Antibody Fv design against the preprotein translocase subunit YajC

The target was YajC from Bacillaceae, a subunit of the preprotein translocase, and the sequence used may cover only one domain. The binding site lay across several strands and nearby loops, with both hydrophobic and basic side chains.

Target sequence: MVVIQYFDNTLLVLTQLVRQIPSVGDDIKIKGRKGKVISVTEMEGNIVRINVAFEKNHQKTIPLIR

Starting Fv: VH: DVQLQQSGAELVRPGASVKLSCKASGYPFTIYPMHWVKQTPVHGLEWIGAILVLPGYNAYSQKFKGKATKTADKSSSTAYMELRSLTSEDSAVYYCTIESLFDGSLEYWGQGTLVTVSS VL: DIVMTQSPKSMSMSVGERVTLSCKASENVDEGLSWYQQKPEQSPKLLIYGASNRHTGVPDRFTGSGSATDFTLTLSSVQAEDLADYYCGQDSYRPYTFGAGTKLELK

A model of the two together, with the target as the first chain:
């Protein structure tokens, strides 16, 4: 089991416990929002940081506070 | 068993500060984001922010920047939130709650700490 | 901030009746919508996550549905122990935001 931390640029979107680590280029879906894995970085403590390019499915996107 | 044990009720004067605690057990404290939520009758549930020990992440709602300071002590698996320059608007029940590692929902909640600010 | 609007504000029901609670988001929150139950003197308890997934131990009579901006929580047959305040909360975007709640009361 590995802990994945999904980022949209510098914004933490989701921390998830998984059995398999996504690969660069994989399509993923988080809370119904589609995205593509841009990078996969192994961190200390069996943690993997993944940057995702999310699709813009909204009429308007509001930046959230981080 | 996941448990979040919060510190006891606080009765404090305006202008003072208070430091609330949330002791976590039954899960890996350093890899689960811990959230803080304020509840009042007037404003309902309000998200204050989240803290994650590994890799180090500490986010605040804009409304609570300058009011709240969150810290964590991994050796005791305890999260803290200090509220400064207290006013009657800070009177509320404050919850610590753990983000799910599967979907980001707030899965486990502490019992809440009542803070009452009175002159 | 994304505004979550719940309706009705309160509802009086008899045991066994079907209840539908509404939650509307001011902006698209995709499927990042959770439902919480809060009984008097207790903390909130997660019922539904990801718009439609029951949390562990939640009875089958609770059904969440919807996406984007319009969400519902349905109780197929209300029981006495279901009398509580019900809140929706979006967790797609930060700050997380919550509805004002719906109070479910027994007639």
């Amino acid at each position: 089991m590995v802990v994945i931390q999904y980022f949209d640029n510098t914004l933490l979107v989701l921390t998830q416990l998984v059995r398999q680590i996504p690969s660069v280029g994989d399509d993923i879906k988080i809370k119904g929002r589609k995205g593509k894995v841009i990078s996969v970085t192994e961190m200390e403590g069996n943690i993997v940081r993944i940057n995702v390019a999310f699709e813009k499915n909204h009429q308007k996107t509001i930046p959230l506070i981080r | 068993d996941v448990q979040l044990q919060q510190s006891g009720a606080e009765l404090v004067r305006p202008g003072a500060s208070v430091k609330l605690s949330c002791k976590a057990s039954g899960y890996p404290f350093t890899i689960y984001p811990m959230h803080w939520v304020k509840q009042t009758p007037v404003h309902g549930l309000e998200w204050i922010g989240a803290i994650l020990v590994l890799p180090g992440y500490n986010a605040y709602s804009q409304k609570f920047k300058g009011k709240a300071t969150k810290t964590a002590d991994k050796s005791s698996s305890t999260a803290y939130m200090e509220l400064r320059s207290l006013t009657s608007e800070d009177s509320a029940v404050y919850y610590c709650t753990i983000e799910s590692l599967f979907d980001g929902s707030l899965e486990y909640w502490g019992q809440g700490t009542l803070v009452t600010v009175s002159s | 901030d994304i505004v979550m609007t719940q309706s009705p504000k309160s509802m009086s029901m008899s045991v066994g009746e079907r209840v539908t609670l509404s939650c509307k988001a001011s902006e698209n929150v995709d499927e990042g919508l959770s439902w919480y139950q809060q009984k008097p003197e207790q903390s909130p308890k997660l019922l539904i996550y990801g718009a439609s997934n029951r949390h562990t131990g939640v009875p089958d009579r609770f059904t969440g549905s919807g996406s984007a901006t319009d969400f519902t929580l349905t109780l197929s047959s209300v029981q006495a122990e279901d009398l509580a305040d019900y809140y929706c909360g979006q967790d797609s975007y930060r700050p997380y935001t919550f509805g004002a709640g719906t109070k479910l009361e027994l007639k």

Binder residues are marked heavy or light, and all others belong to the target. Numbering runs sequentially along each chain and follows no antibody scheme. All structures and outcomes here were computed, and none was checked by experiment.

In the starting model, the heavy chain covered target V3, L12, T15 and I47 and formed hydrogen bonds with Q5, Q16 and L17. The light chain gathered mainly around target K31, G32 and R33. Each variant was made from the running best, initially the starting Fv, and compared with it.

1. Light Y93V, in CDR-L3, left predicted binding about the same. The tyrosine had rested against target R33 and L64. Valine is hydrophobic but much shorter, and the variant could not be placed reliably on the target, so its contacts were unknown. The level result suggested that tyrosine itself was not essential here. The starting Fv remained the running best.

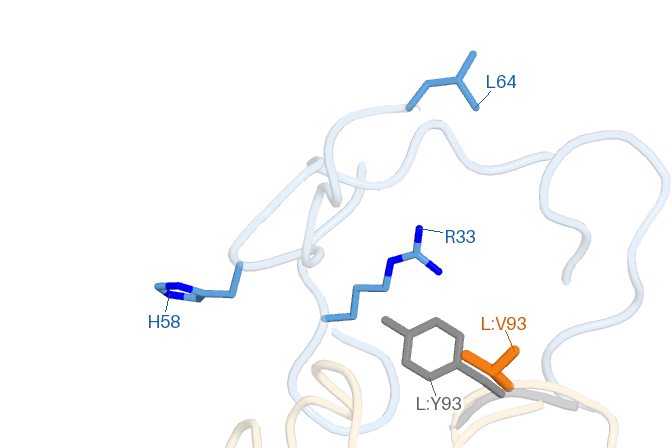
Light Y93V beside target R33, H58 and L64, with the old side chain in gray, the new one in orange and target residues in blue. Here and below, any dashes link polar atoms that lie close in one sampled model; the text counts only contacts that most of the models share.

2. Light S92E, also in CDR-L3, was predicted to impair binding. The serine had only grazed target K31. A glutamate might seem a natural partner for that lysine, but no dependable structure emerged to show such a pair. Light D91 already formed a salt bridge with K31, so a second acid may have added repulsion and a cost for shedding water. The mutation was dropped.

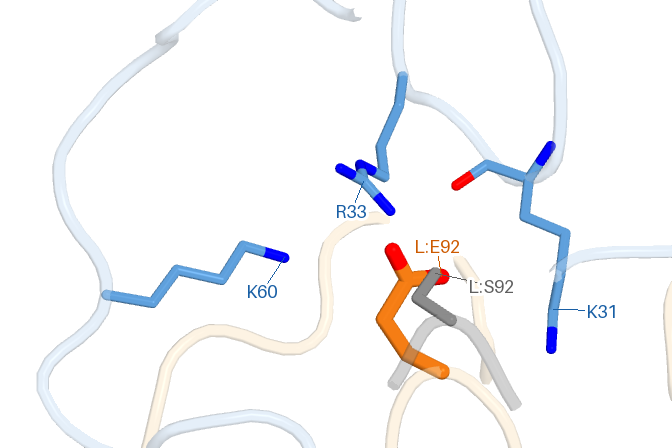
Light S92E with target K31, R33 and K60.

3. Heavy L54M in CDR-H2 and light D30Y in CDR-L1 together gave a predicted gain. The methionine kept the leucine's backbone hydrogen bond to target Q5 and its contact with I47. The tyrosine lay against target G32 and R33 as the aspartate had, perhaps covering the glycine backbone and arginine side chain more fully with its ring. Elsewhere, heavy P55 now met target M43, and heavy Y57 met target F7. This variant alone could not apportion the credit, and both mutations entered the running best.

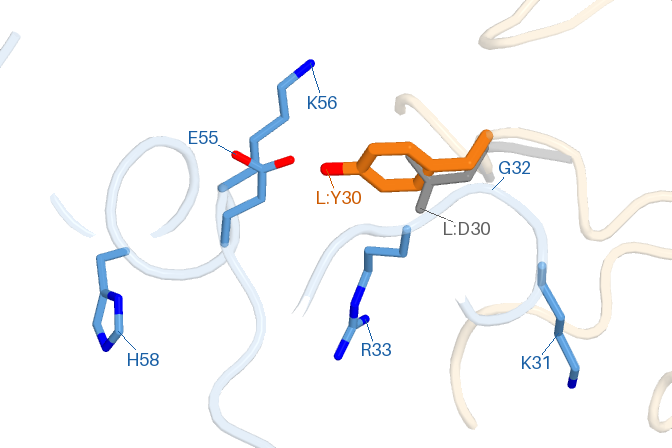
Light D30Y with target K31, G32, R33, E55, K56 and H58.

4. Heavy Y57L in CDR-H2, combined with light G32Y in CDR-L1, produced a large predicted loss. Heavy Y57 had packed against target F7 and L12 and hydrogen-bonded to the L12 backbone, while light G32 had made only faint contact with target K31. The variant's placement was uncertain. A leucine side chain cannot form a hydrogen bond, and a tyrosine in place of glycine may have crowded K31, so either change could have been responsible. Neither was kept.

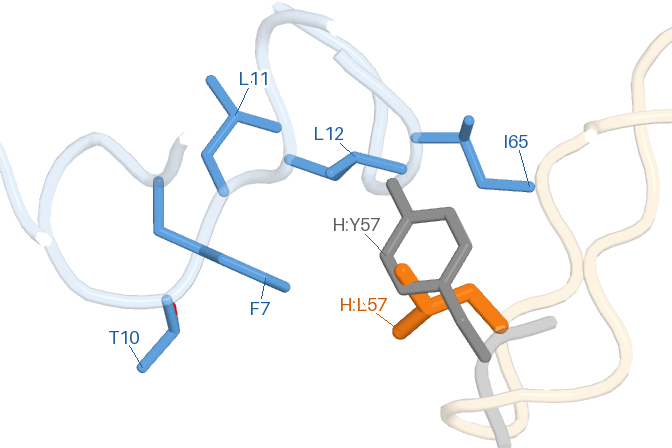
Heavy Y57L with target F7, T10, L11, L12 and I65.

5. The variant carrying heavy E99N in CDR-H3 and light Y93R in CDR-L3 was expected to be a weaker binder. Heavy E99 had sat at the edge of contact with target L14 and T15. In the running best, light Y93 lay on target R33 and hydrogen-bonded to both R33 and N57. An arginine there would plausibly repel R33, but with two mutations and no trustworthy model of the complex, that remained an inference. The running best stood.

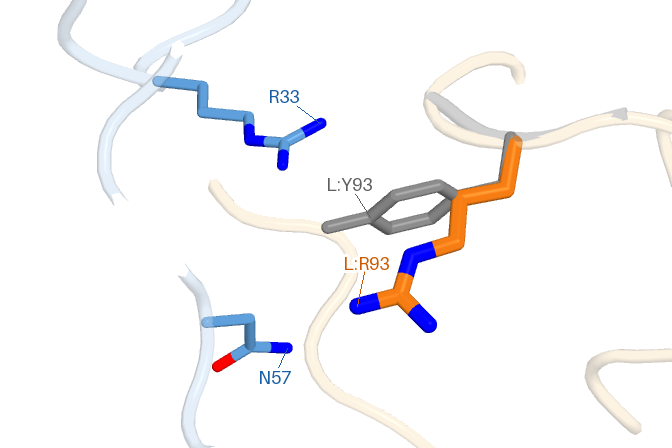
Light Y93R with target R33 and N57.

6. Heavy I31L in CDR-H1 and light Y30K in CDR-L1 were predicted to impair binding severely. Heavy I31 had contacted target V3, and light Y30 had covered target G32 and R33. The new contacts could not be established. Leucine changed only the branching of a hydrophobic side chain, whereas lysine removed a ring and brought positive charge to a basic patch. The lysine therefore seemed the likelier cause, though it was not tested alone. Both were discarded.

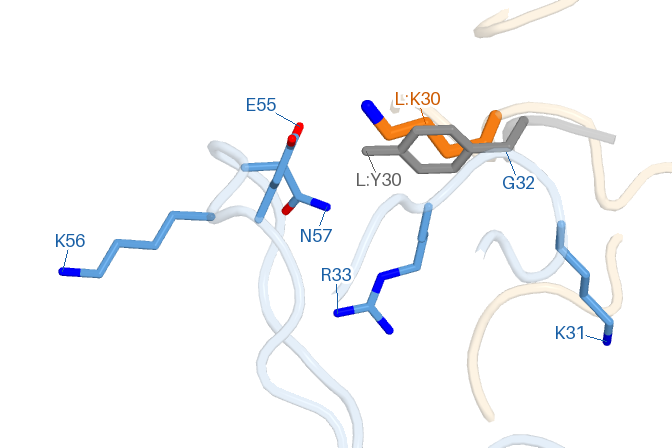
Light Y30K with target K31, G32, R33, E55, K56 and N57.

7. Heavy P55L/G104D, in CDR-H2 and CDR-H3 respectively, resulted in a predicted loss. The proline had packed against target M43, and the glycine had lightly brushed target L14 and K31. Proline restrains a backbone and glycine permits unusual turns, so either replacement may have altered a loop's shape. The modelled complex was too uncertain for contacts to explain the result, and the pair was not carried forward.

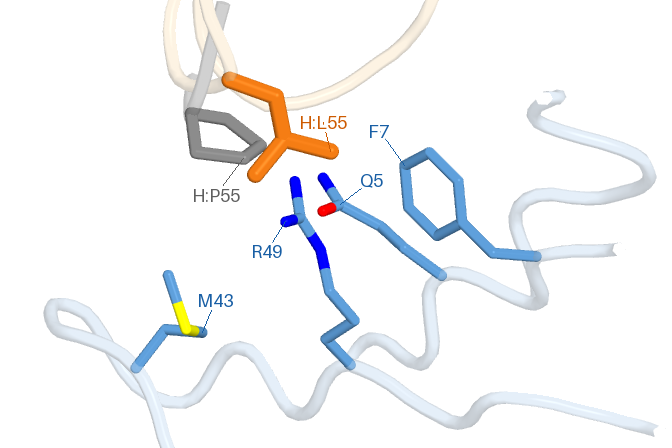
Heavy P55L, overlaid on the earlier design's pose, with target Q5, F7, M43 and R49.

8. Light Y93F, in CDR-L3, was predicted to improve binding. Removing the hydroxyl eliminated the hydrogen bonds to target R33 and N57, while the ring stayed against R33. The gain belonged to this single mutation, although no new contact accounted for it. One reading was that the ring supplied the useful interaction with the arginine, and that the hydrogen bonds had not repaid the cost of taking the hydroxyl out of water. Light F93 joined the running best.

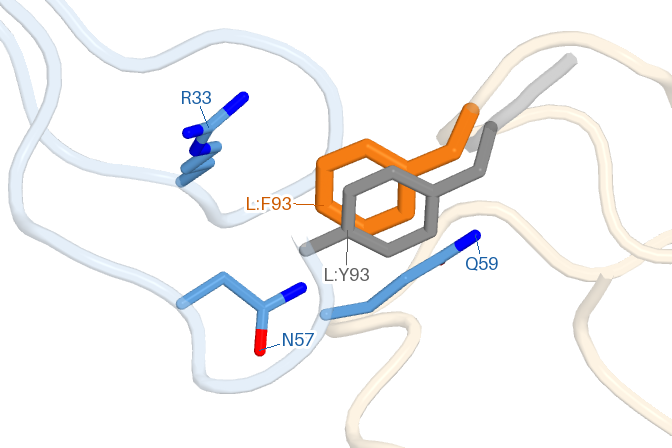
Light Y93F with target R33, N57 and Q59.

9. Heavy M54L, a return to the starting residue in CDR-H2, made no appreciable difference to predicted binding. Both residues formed the backbone hydrogen bond to target Q5 and leaned on I47, as suited two hydrophobic side chains of similar size. This suggested that light D30Y had supplied most of the gain in variant 3, although the background had since changed. The running best retained heavy M54.

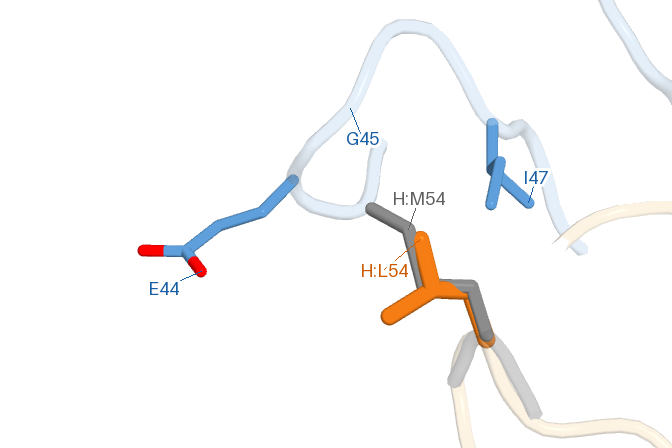
Heavy M54L with target E44, G45 and I47.

10. With heavy Y57W in CDR-H2 and light Y30S in CDR-L1, the Fv was expected to be a much weaker binder. Heavy Y57 had engaged target F7 and L12, and light Y30 had lain over target G32 and R33. No reliable arrangement was found for their replacements. Tryptophan is bulkier than tyrosine and may have been unable to reproduce the bond to the L12 backbone, while serine offers little surface for packing. Their effects could not be separated, and neither was adopted.

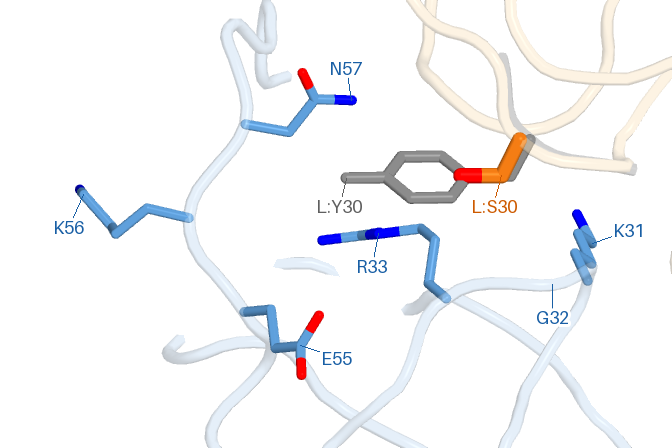
Light Y30S with target K31, G32, R33, E55, K56 and N57.

11. Light Y30E/G32A, both in CDR-L1, led to a large predicted loss. The pair removed the ring that covered target G32 and R33 and added a methyl group where the glycine had just reached target K31. The resulting binding geometry was unresolved. A negative charge may have been a poor substitute for aromatic packing, or the alanine may have disturbed the loop beside K31. The running best was unchanged.

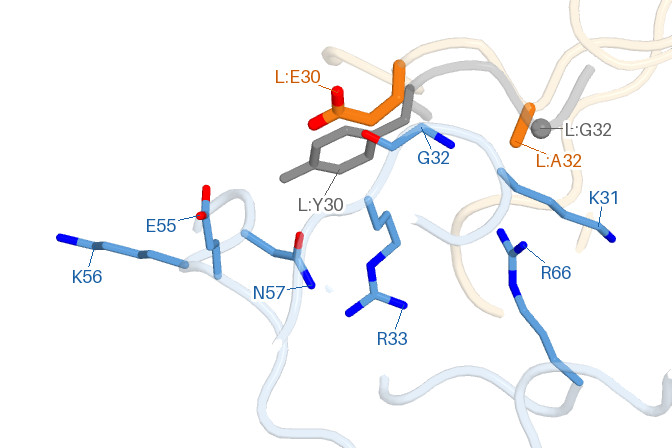
Light Y30E/G32A with target K31, G32, R33, E55, K56, N57 and R66.

12. Heavy L101V in CDR-H3 and light S92I in CDR-L3 led to a large predicted gain. Where the serine had scarcely reached target K31, the isoleucine packed against both K31 and R33, probably along the hydrocarbon parts of their side chains. That offered a reason why isoleucine might suit a position where glutamate had not. The valine kept the main-chain hydrogen bond with target L17 but gave up the leucine's packing against T15 and L17. Heavy Y32 gained contacts with target V3 and T15, as did heavy P33 with L12, while heavy M54 lost I47 and heavy P55 lost M43. The contacts pointed toward light S92I without isolating it, and both mutations were carried forward.

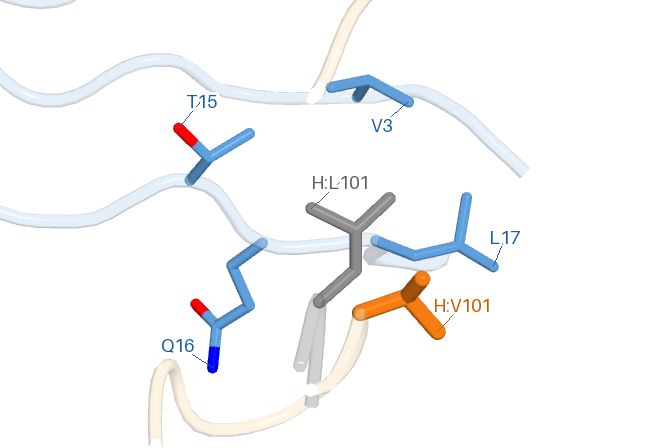
Heavy L101V with target V3, T15, Q16 and L17.

13. Heavy Y32T/V101L, which shortened a CDR-H1 side chain and restored the CDR-H3 leucine, was predicted to improve binding. The tyrosine had touched target V3 and T15 and hydrogen-bonded to the L17 backbone, whereas the threonine made no consistent contact. The leucine regained T15 and kept the main-chain bond with L17. Heavy M54 returned to target I47, and the backbone of heavy G104 gained a hydrogen bond to target K31. In exchange, heavy I31 lost contact with I47, heavy P33 with L12 and heavy F102 with L17. The smaller threonine may have left room for leucine near T15, but the two were tested only together. This variant became the running best.

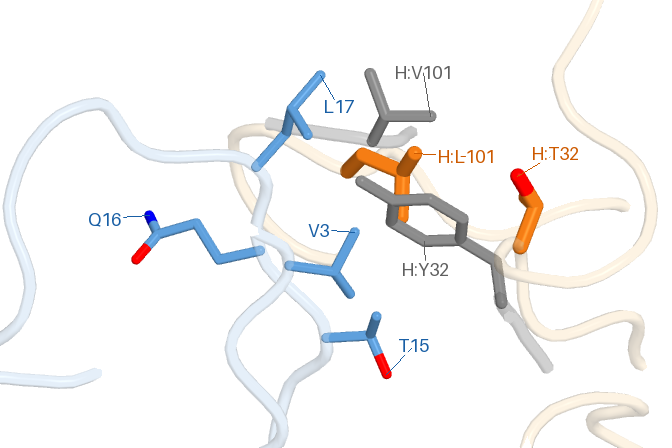
Heavy Y32T/V101L with target V3, T15, Q16 and L17.

14. Heavy L101M in CDR-H3, paired with light Y30E in CDR-L1, was predicted to impair binding sharply. The methionine preserved the contact with target T15 and the bond with L17, and it also reached V3, which heavy I31 no longer touched. The glutamate still lay against target G32 and R33 but lacked the packing and hydrogen bond that light Y30 had by now formed with target E55. Losing those interactions and placing one acid near another plausibly drove the loss, though the methionine may have contributed. The pair was rejected.

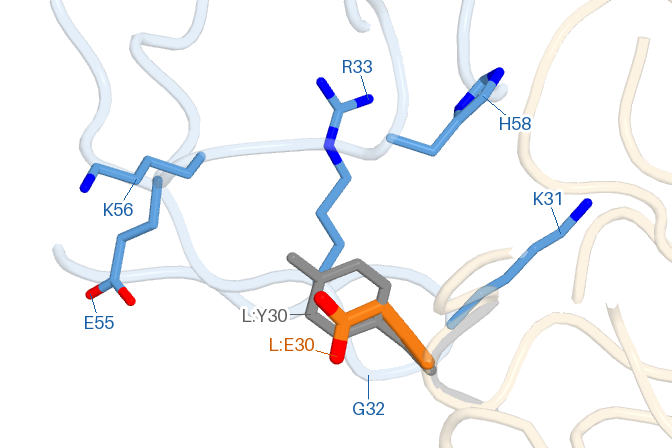
Light Y30E with target K31, G32, R33, E55, K56 and H58.

15. Heavy L101M, this time with light F93H in CDR-L3, was expected to give a weaker binder. The methionine contacted target V3, T15 and L17 and retained the main-chain bond. The histidine lost the phenylalanine's packing against target R33 and only skimmed N57. Light I92 also lost R33, and heavy G104 lost its bond to target K31, although light D91 gained packing there. A smaller, more polar ring may have loosened the fit around R33, but the methionine was never tested alone and could not be cleared. Neither mutation was kept.

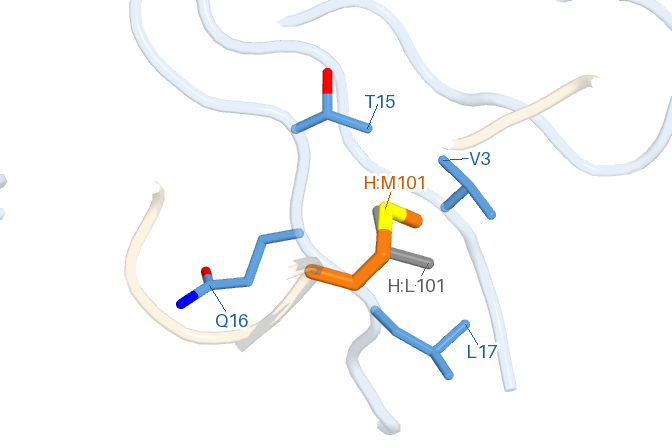
Heavy L101M with target V3, T15, Q16 and L17.

The overall best was variant 13, which differed from the start by heavy Y32T/L54M and light D30Y/S92I/Y93F. It was expected to be a much stronger binder than the starting Fv, and its interface was modelled with confidence.

Final Fv: VH: DVQLQQSGAELVRPGASVKLSCKASGYPFTITPMHWVKQTPVHGLEWIGAILVMPGYNAYSQKFKGKATKTADKSSSTAYMELRSLTSEDSAVYYCTIESLFDGSLEYWGQGTLVTVSS VL: DIVMTQSPKSMSMSVGERVTLSCKASENVYEGLSWYQQKPEQSPKLLIYGASNRHTGVPDRFTGSGSATDFTLTLSSVQAEDLADYYCGQDIFRPYTFGAGTKLELK

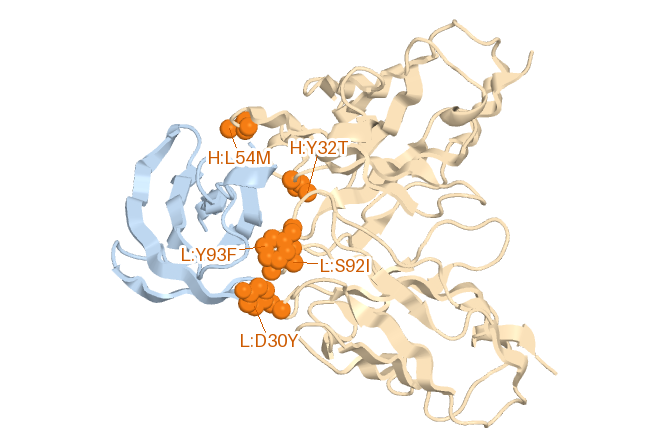
The whole final complex, with the target in pale blue, the binder in pale orange and the side chains that differ from the start as orange spheres.

Around target K31, G32 and R33, the predictions favored aromatic and hydrophobic packing over added charge. The preferred set was light Y30, which also hydrogen-bonded to target E55, light I92 against K31 and R33, and light F93 against R33. Of these, only light F93 was shown to help on its own. Target K31 was further held by a salt bridge from light D91 and by backbone hydrogen bonds from light E31, light G32, light D91 and heavy G104.

On the hydrophobic part of the site, the predictions favored designs with heavy Y57 against target F7 and L12, heavy I31 against V3, and either leucine or methionine at heavy 54 beside I47. Heavy L101, accompanied by the small heavy T32, covered T15 and paired with the L17 backbone. The predictions disfavored glutamate at light 92. On the less direct evidence of paired mutations, they also argued against small or charged residues at light 30, arginine or histidine at light 93, methionine at heavy 101, and replacement of heavy P55, heavy Y57, heavy G104 or light G32.